Engineer: The binder covers a helical surface of an FCD domain-containing protein from Sphingomonadales, a largely nonpolar strip with charged residues at either end. It is a 74-residue minibinder with two helices.

The target sequence is: MSLDQFQRALTDLTASPALCRAVRREPALLSQLYALSPLEQDRLADIAASNGMEANCMIYRANRLAPVALNCPDLCAALGDDLNRLISAYWYAEPTTNVHFLVETERFCQFLEERDDLSPQARKALSREHRKVRDRLAATAAMADRDAFAVARVMPPA

The starting binder is: NKFKGKTKRELFQEFIRKFAQINKQFHKDLKEAFEEEEKSGDNGDKTSKKIDRIFEKFAKEVVKLARDFRKELQ

Analyst: All structures here are computed, as is the direction of each change in binding, and no measurement confirms them. The target's strip runs from Met58 through Ala62 and Leu65 to Leu70 and Pro73, with Arg21 and Arg24 at one end and Asp74 and Glu129 at the other.

Engineer: Each candidate is compared with the parent sequence, the best so far. Replaced residues are always the binder's, and their partners the target's. What about asparagine in place of Ser48, which hydrogen-bonds to Arg21?

Analyst: Predicted binding is essentially unchanged, so the parent stays. Asparagine makes the same hydrogen bond, suggesting that either small polar side chain can serve.

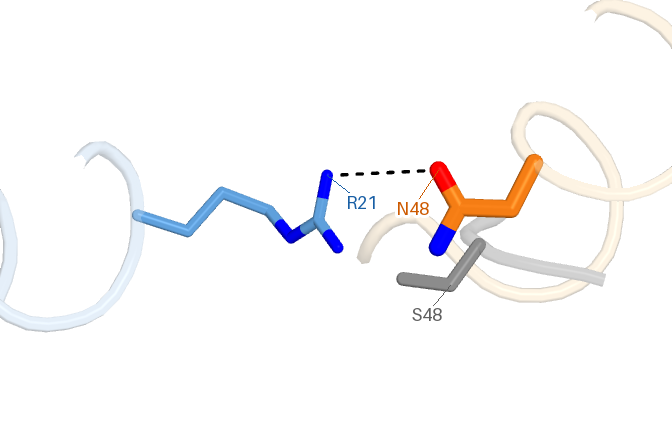
Asparagine in place of Ser48 near the target's Arg21, with the old side chain gray, the new one orange and the target blue. Each close-up shows one of several predicted models, with close polar atoms joined by dashes; the discussion ignores those that don't recur across predictions.

Engineer: Take tryptophan in place of Phe58 and leucine in place of Arg70. Phe58 rests on Ala62 and Leu65. Arg70 lies against Pro73, hydrogen-bonds to the Asn71 backbone and forms salt bridges with Asp74 and Glu129, though it is also near the positive Lys132.

Analyst: That is a predicted loss. Tryptophan keeps the old contacts and adds the target's Ala66, but leucine retains only Pro73. The missing polar bonds are a plausible cause, although the pair does not separate the two effects.

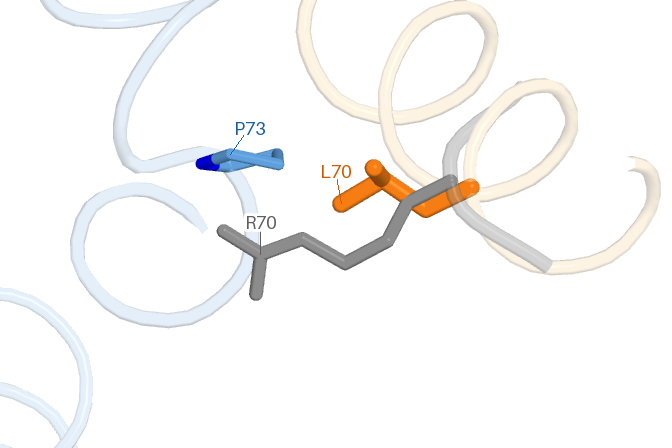
Leucine in place of Arg70 beside the target's Pro73, with the old binder overlaid on the new pose.

Engineer: And tyrosine in place of Phe58 alone, over the same Ala62 and Leu65?

Analyst: This candidate is more likely to bind, by the model, and becomes the parent. Tyrosine touches the same residues, preserving the aromatic ring on a nonpolar patch while adding a hydroxyl. The contacts do not explain the gain.

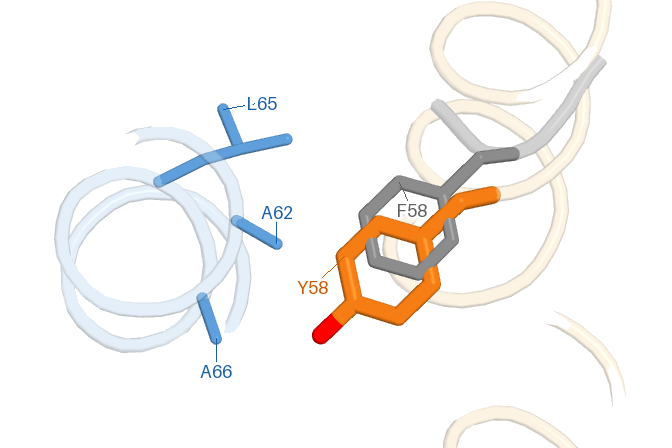
Tyrosine in place of Phe58, with the target's Ala62, Leu65 and Ala66.

Engineer: Consider threonine in place of Phe12, valine in place of Phe26, histidine in place of Phe55 and alanine in place of Arg70. Phe12 has no lasting partner, Phe26 covers Met58 and Ala62, and Phe55 spans Met58, Arg61, Ala62, Leu65 and Asn84. Arg70 holds its polar network.

Analyst: Predicted binding is greatly reduced, and the binder cannot be placed reliably, so new contacts are unknown. Shrinking central aromatic side chains while removing salt bridges probably costs too much, but no single replacement can be blamed.

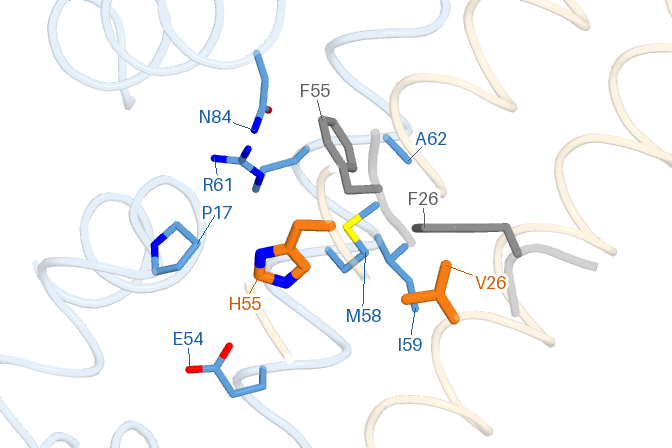
Histidine in place of Phe55 and valine in place of Phe26, with target residues including Met58, Ile59, Arg61 and Ala62.

Engineer: What happens with just asparagine in place of Arg70, the partner of Asn71, Pro73, Asp74 and Glu129?

Analyst: It is expected to hurt. Asparagine only grazes Pro73, and the hydrogen bond and salt bridges disappear. Polarity alone seems insufficient here: arginine has the length and positive charge to engage the acidic residues.

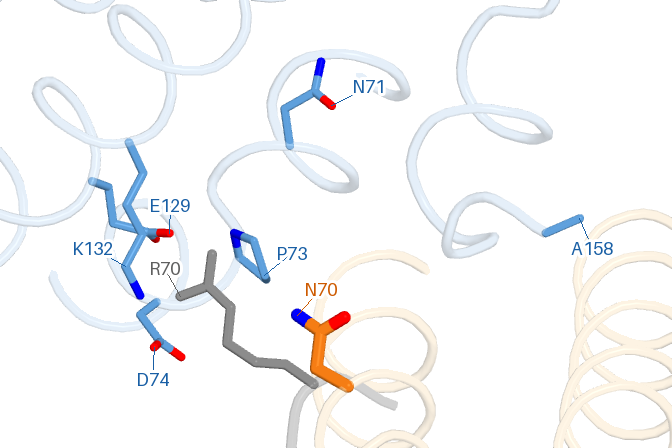
Asparagine in place of Arg70, with target residues including Asn71, Pro73, Asp74 and Glu129.

Engineer: Next is tyrosine in place of Phe12, asparagine in place of Phe55, phenylalanine in place of Arg67 and methionine in place of Phe69. Phe12 and Phe69 lack steady partners. Phe55 sits among Met58, Ala62, Leu65 and their neighbours, while Arg67 lies along Pro73 and Ala77 and pairs with Asp74.

Analyst: The predicted loss is large, with no trustworthy pose. Asparagine would cover the nonpolar centre poorly, and phenylalanine cannot form a salt bridge. Either could contribute, as could the other replacements.

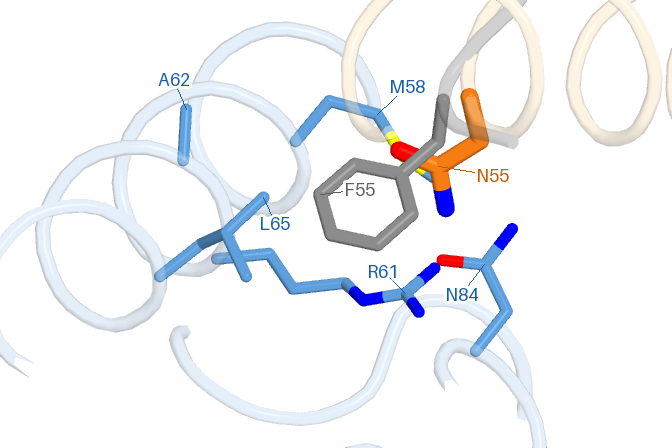
Asparagine in place of Phe55, with the target's Met58, Arg61, Ala62, Leu65 and Asn84.

Engineer: How about histidine in place of Phe19, which contacts the target's Ala66, and lysine in place of Glu35, which has no regular partner?

Analyst: Predicted binding is improved, and both replacements enter the parent. Histidine only brushes that alanine, and lysine finds no steady partner. Elsewhere, the binder's Glu37 forms a salt bridge with the target's Arg24, and the binder's Val62 meets the target's Ala66, although the binder's own Ala66 loosens its contacts. A small shift in seating may be responsible, but neither replacement can take the credit alone.

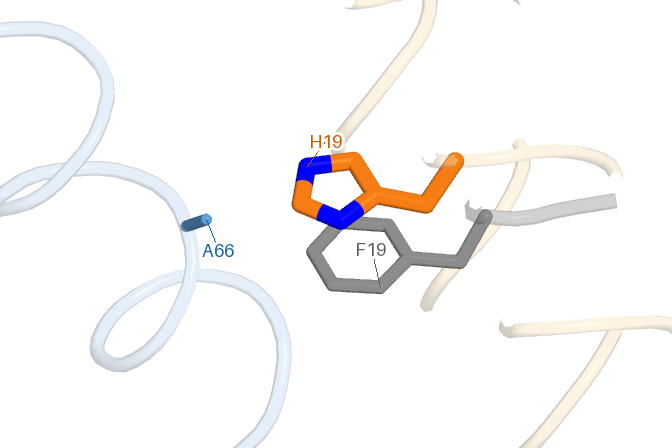
Histidine in place of Phe19 near the target's Ala66.

Engineer: Then glycine in place of the binder's Ala66, now in faint contact with Ala69, Leu70 and Pro73?

Analyst: That candidate is less likely to bind, by the model. Glycine keeps those faint contacts, while the binder's Lys60 loses its salt bridge to the target's Asp81. Glycine can destabilize a helix, but the local contacts offer no clear explanation.

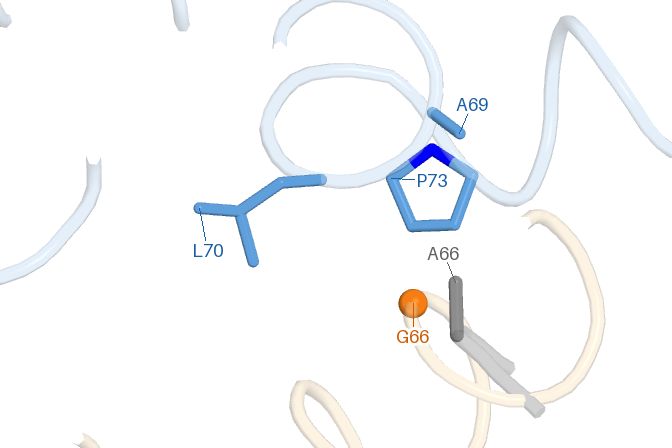
Glycine in place of the binder's Ala66, with the target's Ala69, Leu70 and Pro73.

Engineer: Take aspartate in place of Asn1, glutamate in place of Gly44, glycine in place of Ser48 and alanine in place of Arg70. The first two are loop residues without steady partners. Ser48 bonds to Arg21, and Arg70 still bridges Asp74 and Glu129.

Analyst: Together they are expected to hurt. The loop residues stay unengaged, glycine lets go of Arg21, and alanine merely skims Pro73. The binder's Glu37 also loses the target's Arg24. Polar bonds vanish at both ends of the interface, which probably explains the result.

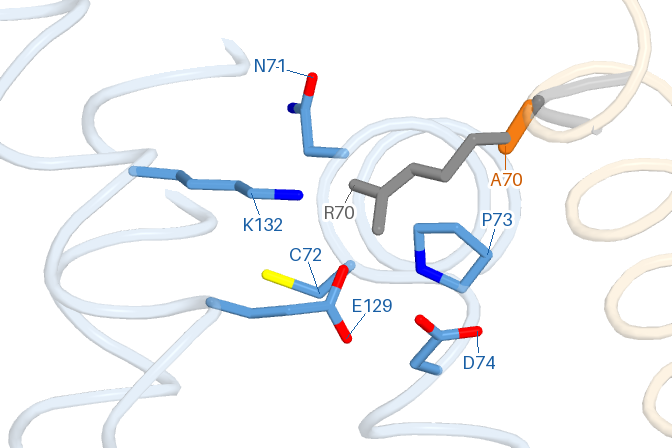
Alanine in place of Arg70, with target residues including Asn71, Pro73, Asp74 and Glu129.

Engineer: What of serine in place of Asn43, which grazes Arg25, and glutamine in place of Asp45, which forms a salt bridge with it?

Analyst: Predicted binding is about the same, and the parent stays. Serine still grazes Arg25, while glutamine loses the bridge. The binder's Glu37 gains one with the target's Arg21, so this edge may allow one charge pair to stand in for another.

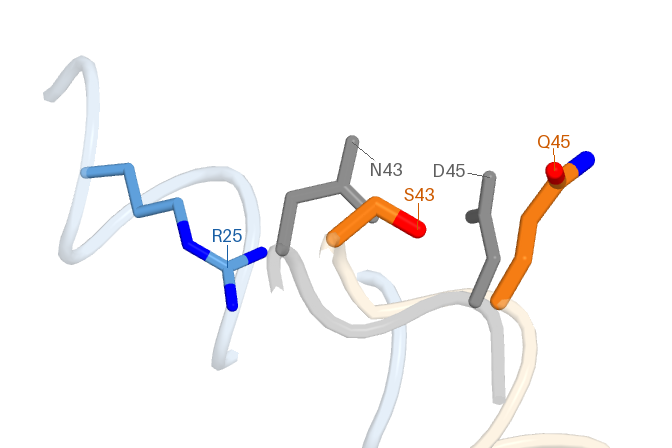
Serine in place of Asn43 and glutamine in place of Asp45, near the target's Arg25.

Engineer: Consider glutamate in place of Phe34, phenylalanine in place of Ile51, tyrosine in place of Phe55 and isoleucine in place of Val63. Phe34 touches Glu54 and Ala55, and Ile51 touches Met58. Phe55 spreads over Met58, Arg61, Ala62, Leu65, Asn84 and Trp91, and Val63 meets Cys76 and Ala77.

Analyst: This is a predicted gain, and the whole set passes into the parent. Phe51 reaches Glu54, Ala55 and Met58, while Glu34 keeps only Ala55. Tyr55 retains Met58, Arg61 and Leu65, and Ile63 retains Cys76. The binder's Leu30 also gains the target's Ala55 and Ile59. The new ring at 51 may take over from the old one at 34 and enclose Met58 better, though no replacement is isolated.

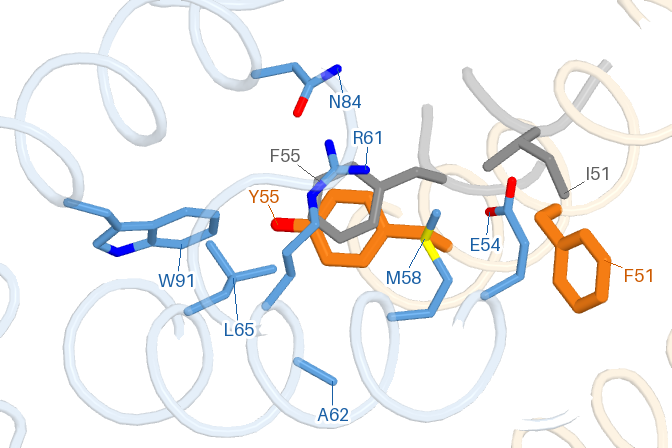
Tyrosine in place of Phe55 and phenylalanine in place of Ile51, with target residues including Glu54, Met58, Arg61 and Leu65.

Engineer: And glutamate in place of Gly44 by itself? That loop glycine now sits just within reach of Arg25.

Analyst: Predicted binding is little changed, so it is not kept. Glutamate lies against Arg21 and forms salt bridges with Arg24 and Arg25. The charges match, but such bridges from a flexible loop may barely repay the cost of displacing water.

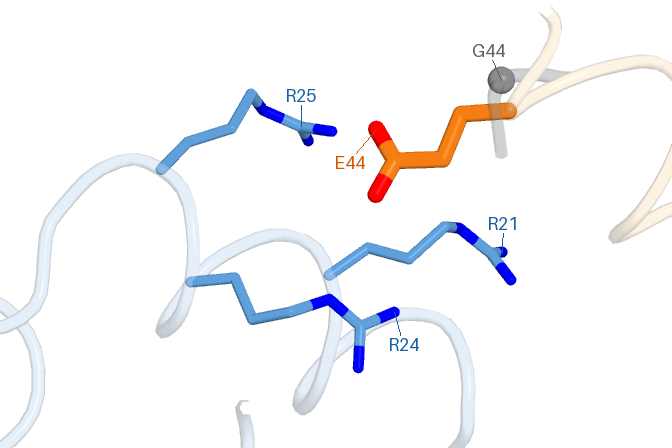
Glutamate in place of Gly44 with the target's Arg21, Arg24 and Arg25, the old binder overlaid on the new pose.

Engineer: How about valine in place of Leu11, which has no steady partner, with glycine in place of the binder's Ala66, now settled against Leu70 and Pro73?

Analyst: There is no clear predicted gain or loss, and the parent stays. Valine remains unengaged, and glycine only brushes Ala69, Leu70 and Pro73. The binder's Val62 picks up the target's Ala69, perhaps compensating.

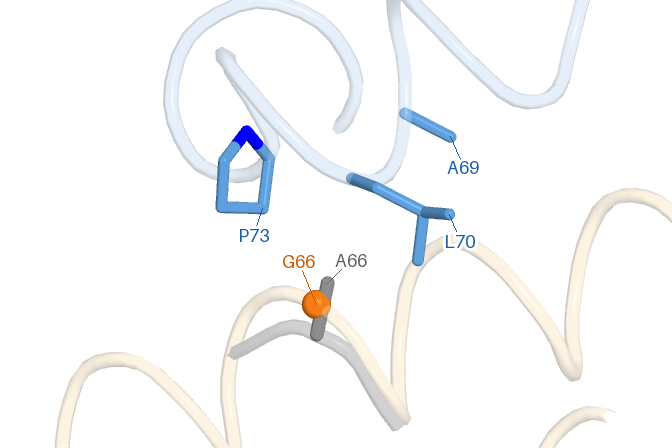
Glycine in place of the binder's Ala66, near the target's Ala69, Leu70 and Pro73.

Engineer: And glycine in place of that Ala66 alone, starting from the same contacts with Leu70 and Pro73?

Analyst: It is about as likely to bind as the parent, by the model, and is not adopted. The same light contacts appear, and the binder's Val62 again reaches the target's Ala69. Since this replacement was a predicted loss in an earlier parent, its cost seems to depend on the surrounding residues.

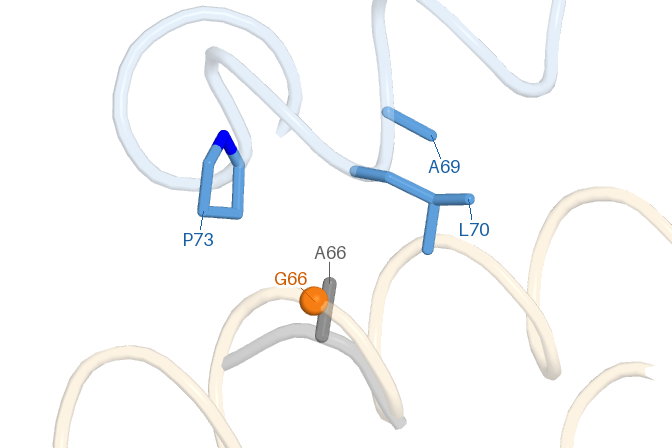
Glycine in place of the binder's Ala66, facing the target's Ala69, Leu70 and Pro73.

Engineer: Next is aspartate in place of Glu38, phenylalanine in place of Asp52, threonine in place of Val62 and valine in place of Ala66. Glu38 grazes Asn51, and Asp52 forms salt bridges with Arg21 and Arg61. Val62 and Ala66 both rest on Leu70, the alanine also on Pro73.

Analyst: Predicted binding is sharply reduced, and the pose is too uncertain to read. Phenylalanine removes the charge facing the arginines, threonine brings a hydroxyl toward a nonpolar leucine, and valine may crowd the alanine's site. Their shares are unknown.

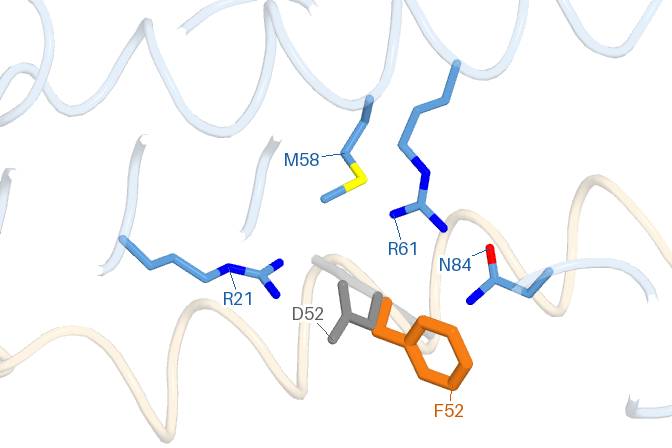
Phenylalanine in place of Asp52 with the target's Arg21, Met58, Arg61 and Asn84, the candidate overlaid on the parent's pose.

Engineer: Take arginine in place of Leu30, isoleucine in place of Asp52, tyrosine in place of Ala66 and threonine in place of Arg70. Leu30 covers Ala55, Met58 and Ile59, and Ala66 meets Leu70 and Pro73. Asp52 and Arg70 hold their salt bridges.

Analyst: This candidate is far less likely to bind, by the model, which finds no dependable placement. Possible causes include a charge on the nonpolar strip, a large ring in a close space and the removal of salt bridges at both ends.

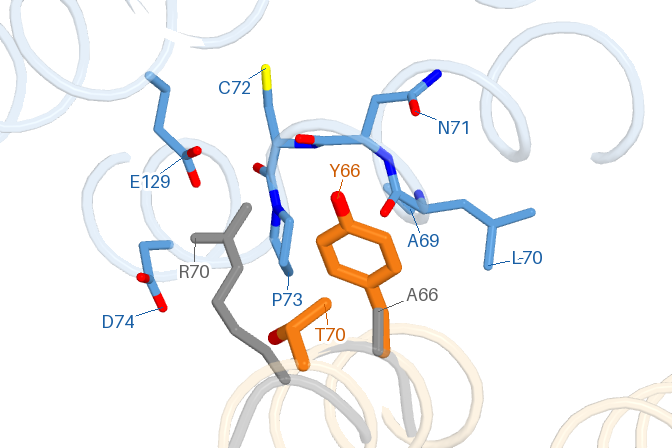
Tyrosine in place of Ala66 and threonine in place of Arg70, overlaid on the parent's pose near the target's Leu70, Pro73, Asp74 and Glu129.

Engineer: What about valine in place of Phe26, phenylalanine in place of His27, aspartate in place of Glu38 and arginine in place of Ala66? Phe26 covers Met58, Ile59 and Ala62, His27 touches Ile59, Glu38 skims Asn51, and Ala66 sits against Leu70 and Pro73.

Analyst: The set is expected to hurt badly, and no reliable complex emerges. Valine could leave a gap over the strip, and arginine may not fit at 66. Every candidate enlarging that alanine shows a large predicted loss, but each carries other replacements, so crowding remains an inference.

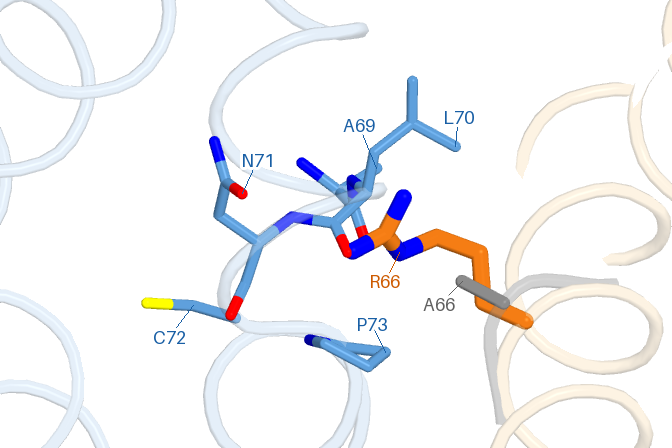
Arginine in place of Ala66, overlaid on the parent's pose near the target's Ala69, Leu70 and Pro73.

Engineer: And leucine in place of Ser40, which has no lasting target contact?

Analyst: Predicted binding is effectively unchanged, and the parent stays. Leucine finds no partner either, so its extra nonpolar surface presumably has nothing to cover.

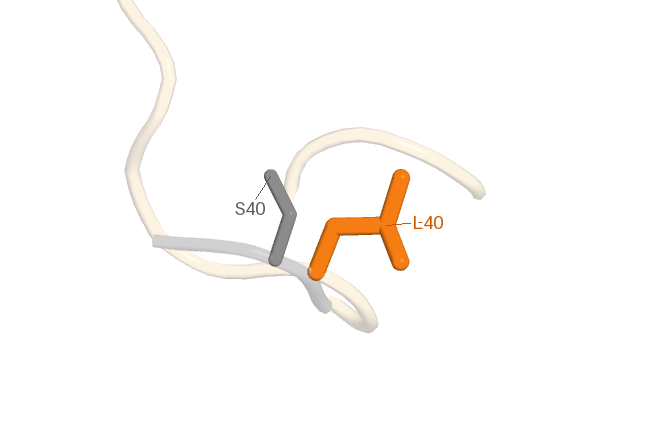
Leucine in place of Ser40, with no target residue close enough to show.

Engineer: Which design is best overall?

Analyst: The one carrying His19, Glu34, Lys35, Phe51, Tyr55, Tyr58 and Ile63. It shows a large predicted gain over the start, and its modelled interface is confident.

Its sequence is: NKFKGKTKRELFQEFIRKHAQINKQFHKDLKEAEKEEEKSGDNGDKTSKKFDRIYEKYAKEVIKLARDFRKELQ

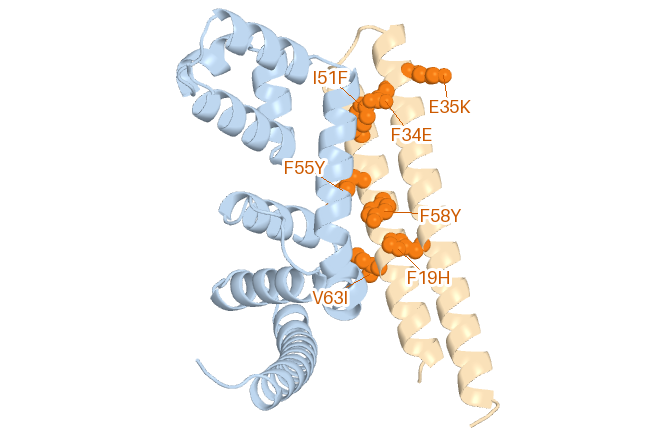
The whole final complex, with the target pale blue, the binder pale orange and side chains that differ from the start as orange spheres.

Engineer: So what does this target want from a binder?

Analyst: The predictions favor aromatic and nonpolar side chains over the central strip. The binder's Phe26, Leu30, Phe51 and Tyr55 surround the target's Met58, and tyrosine is preferred to phenylalanine at binder position 58, over the target's Ala62 and Leu65. The binder's Phe15, Val62 and Ala66 cover the target's Leu70, with position 66 probably best kept small.

At the ends, they favor complementary charges. The binder's Arg70 has the most direct support, pairing with the target's Asp74 and Glu129, and the binder's Arg67 shares that aspartate. Opposite, the binder's Asp52 and Glu37 face the target's Arg21, Arg61 and Arg24, while extra salt bridges from the loop bring no predicted gain.

They argue against giving up Arg70. More tentatively, because these replacements come only in groups, they suggest avoiding smaller side chains at binder positions 26 and 55, a charge at 30, nonpolar residues at 52 and bulk at 66.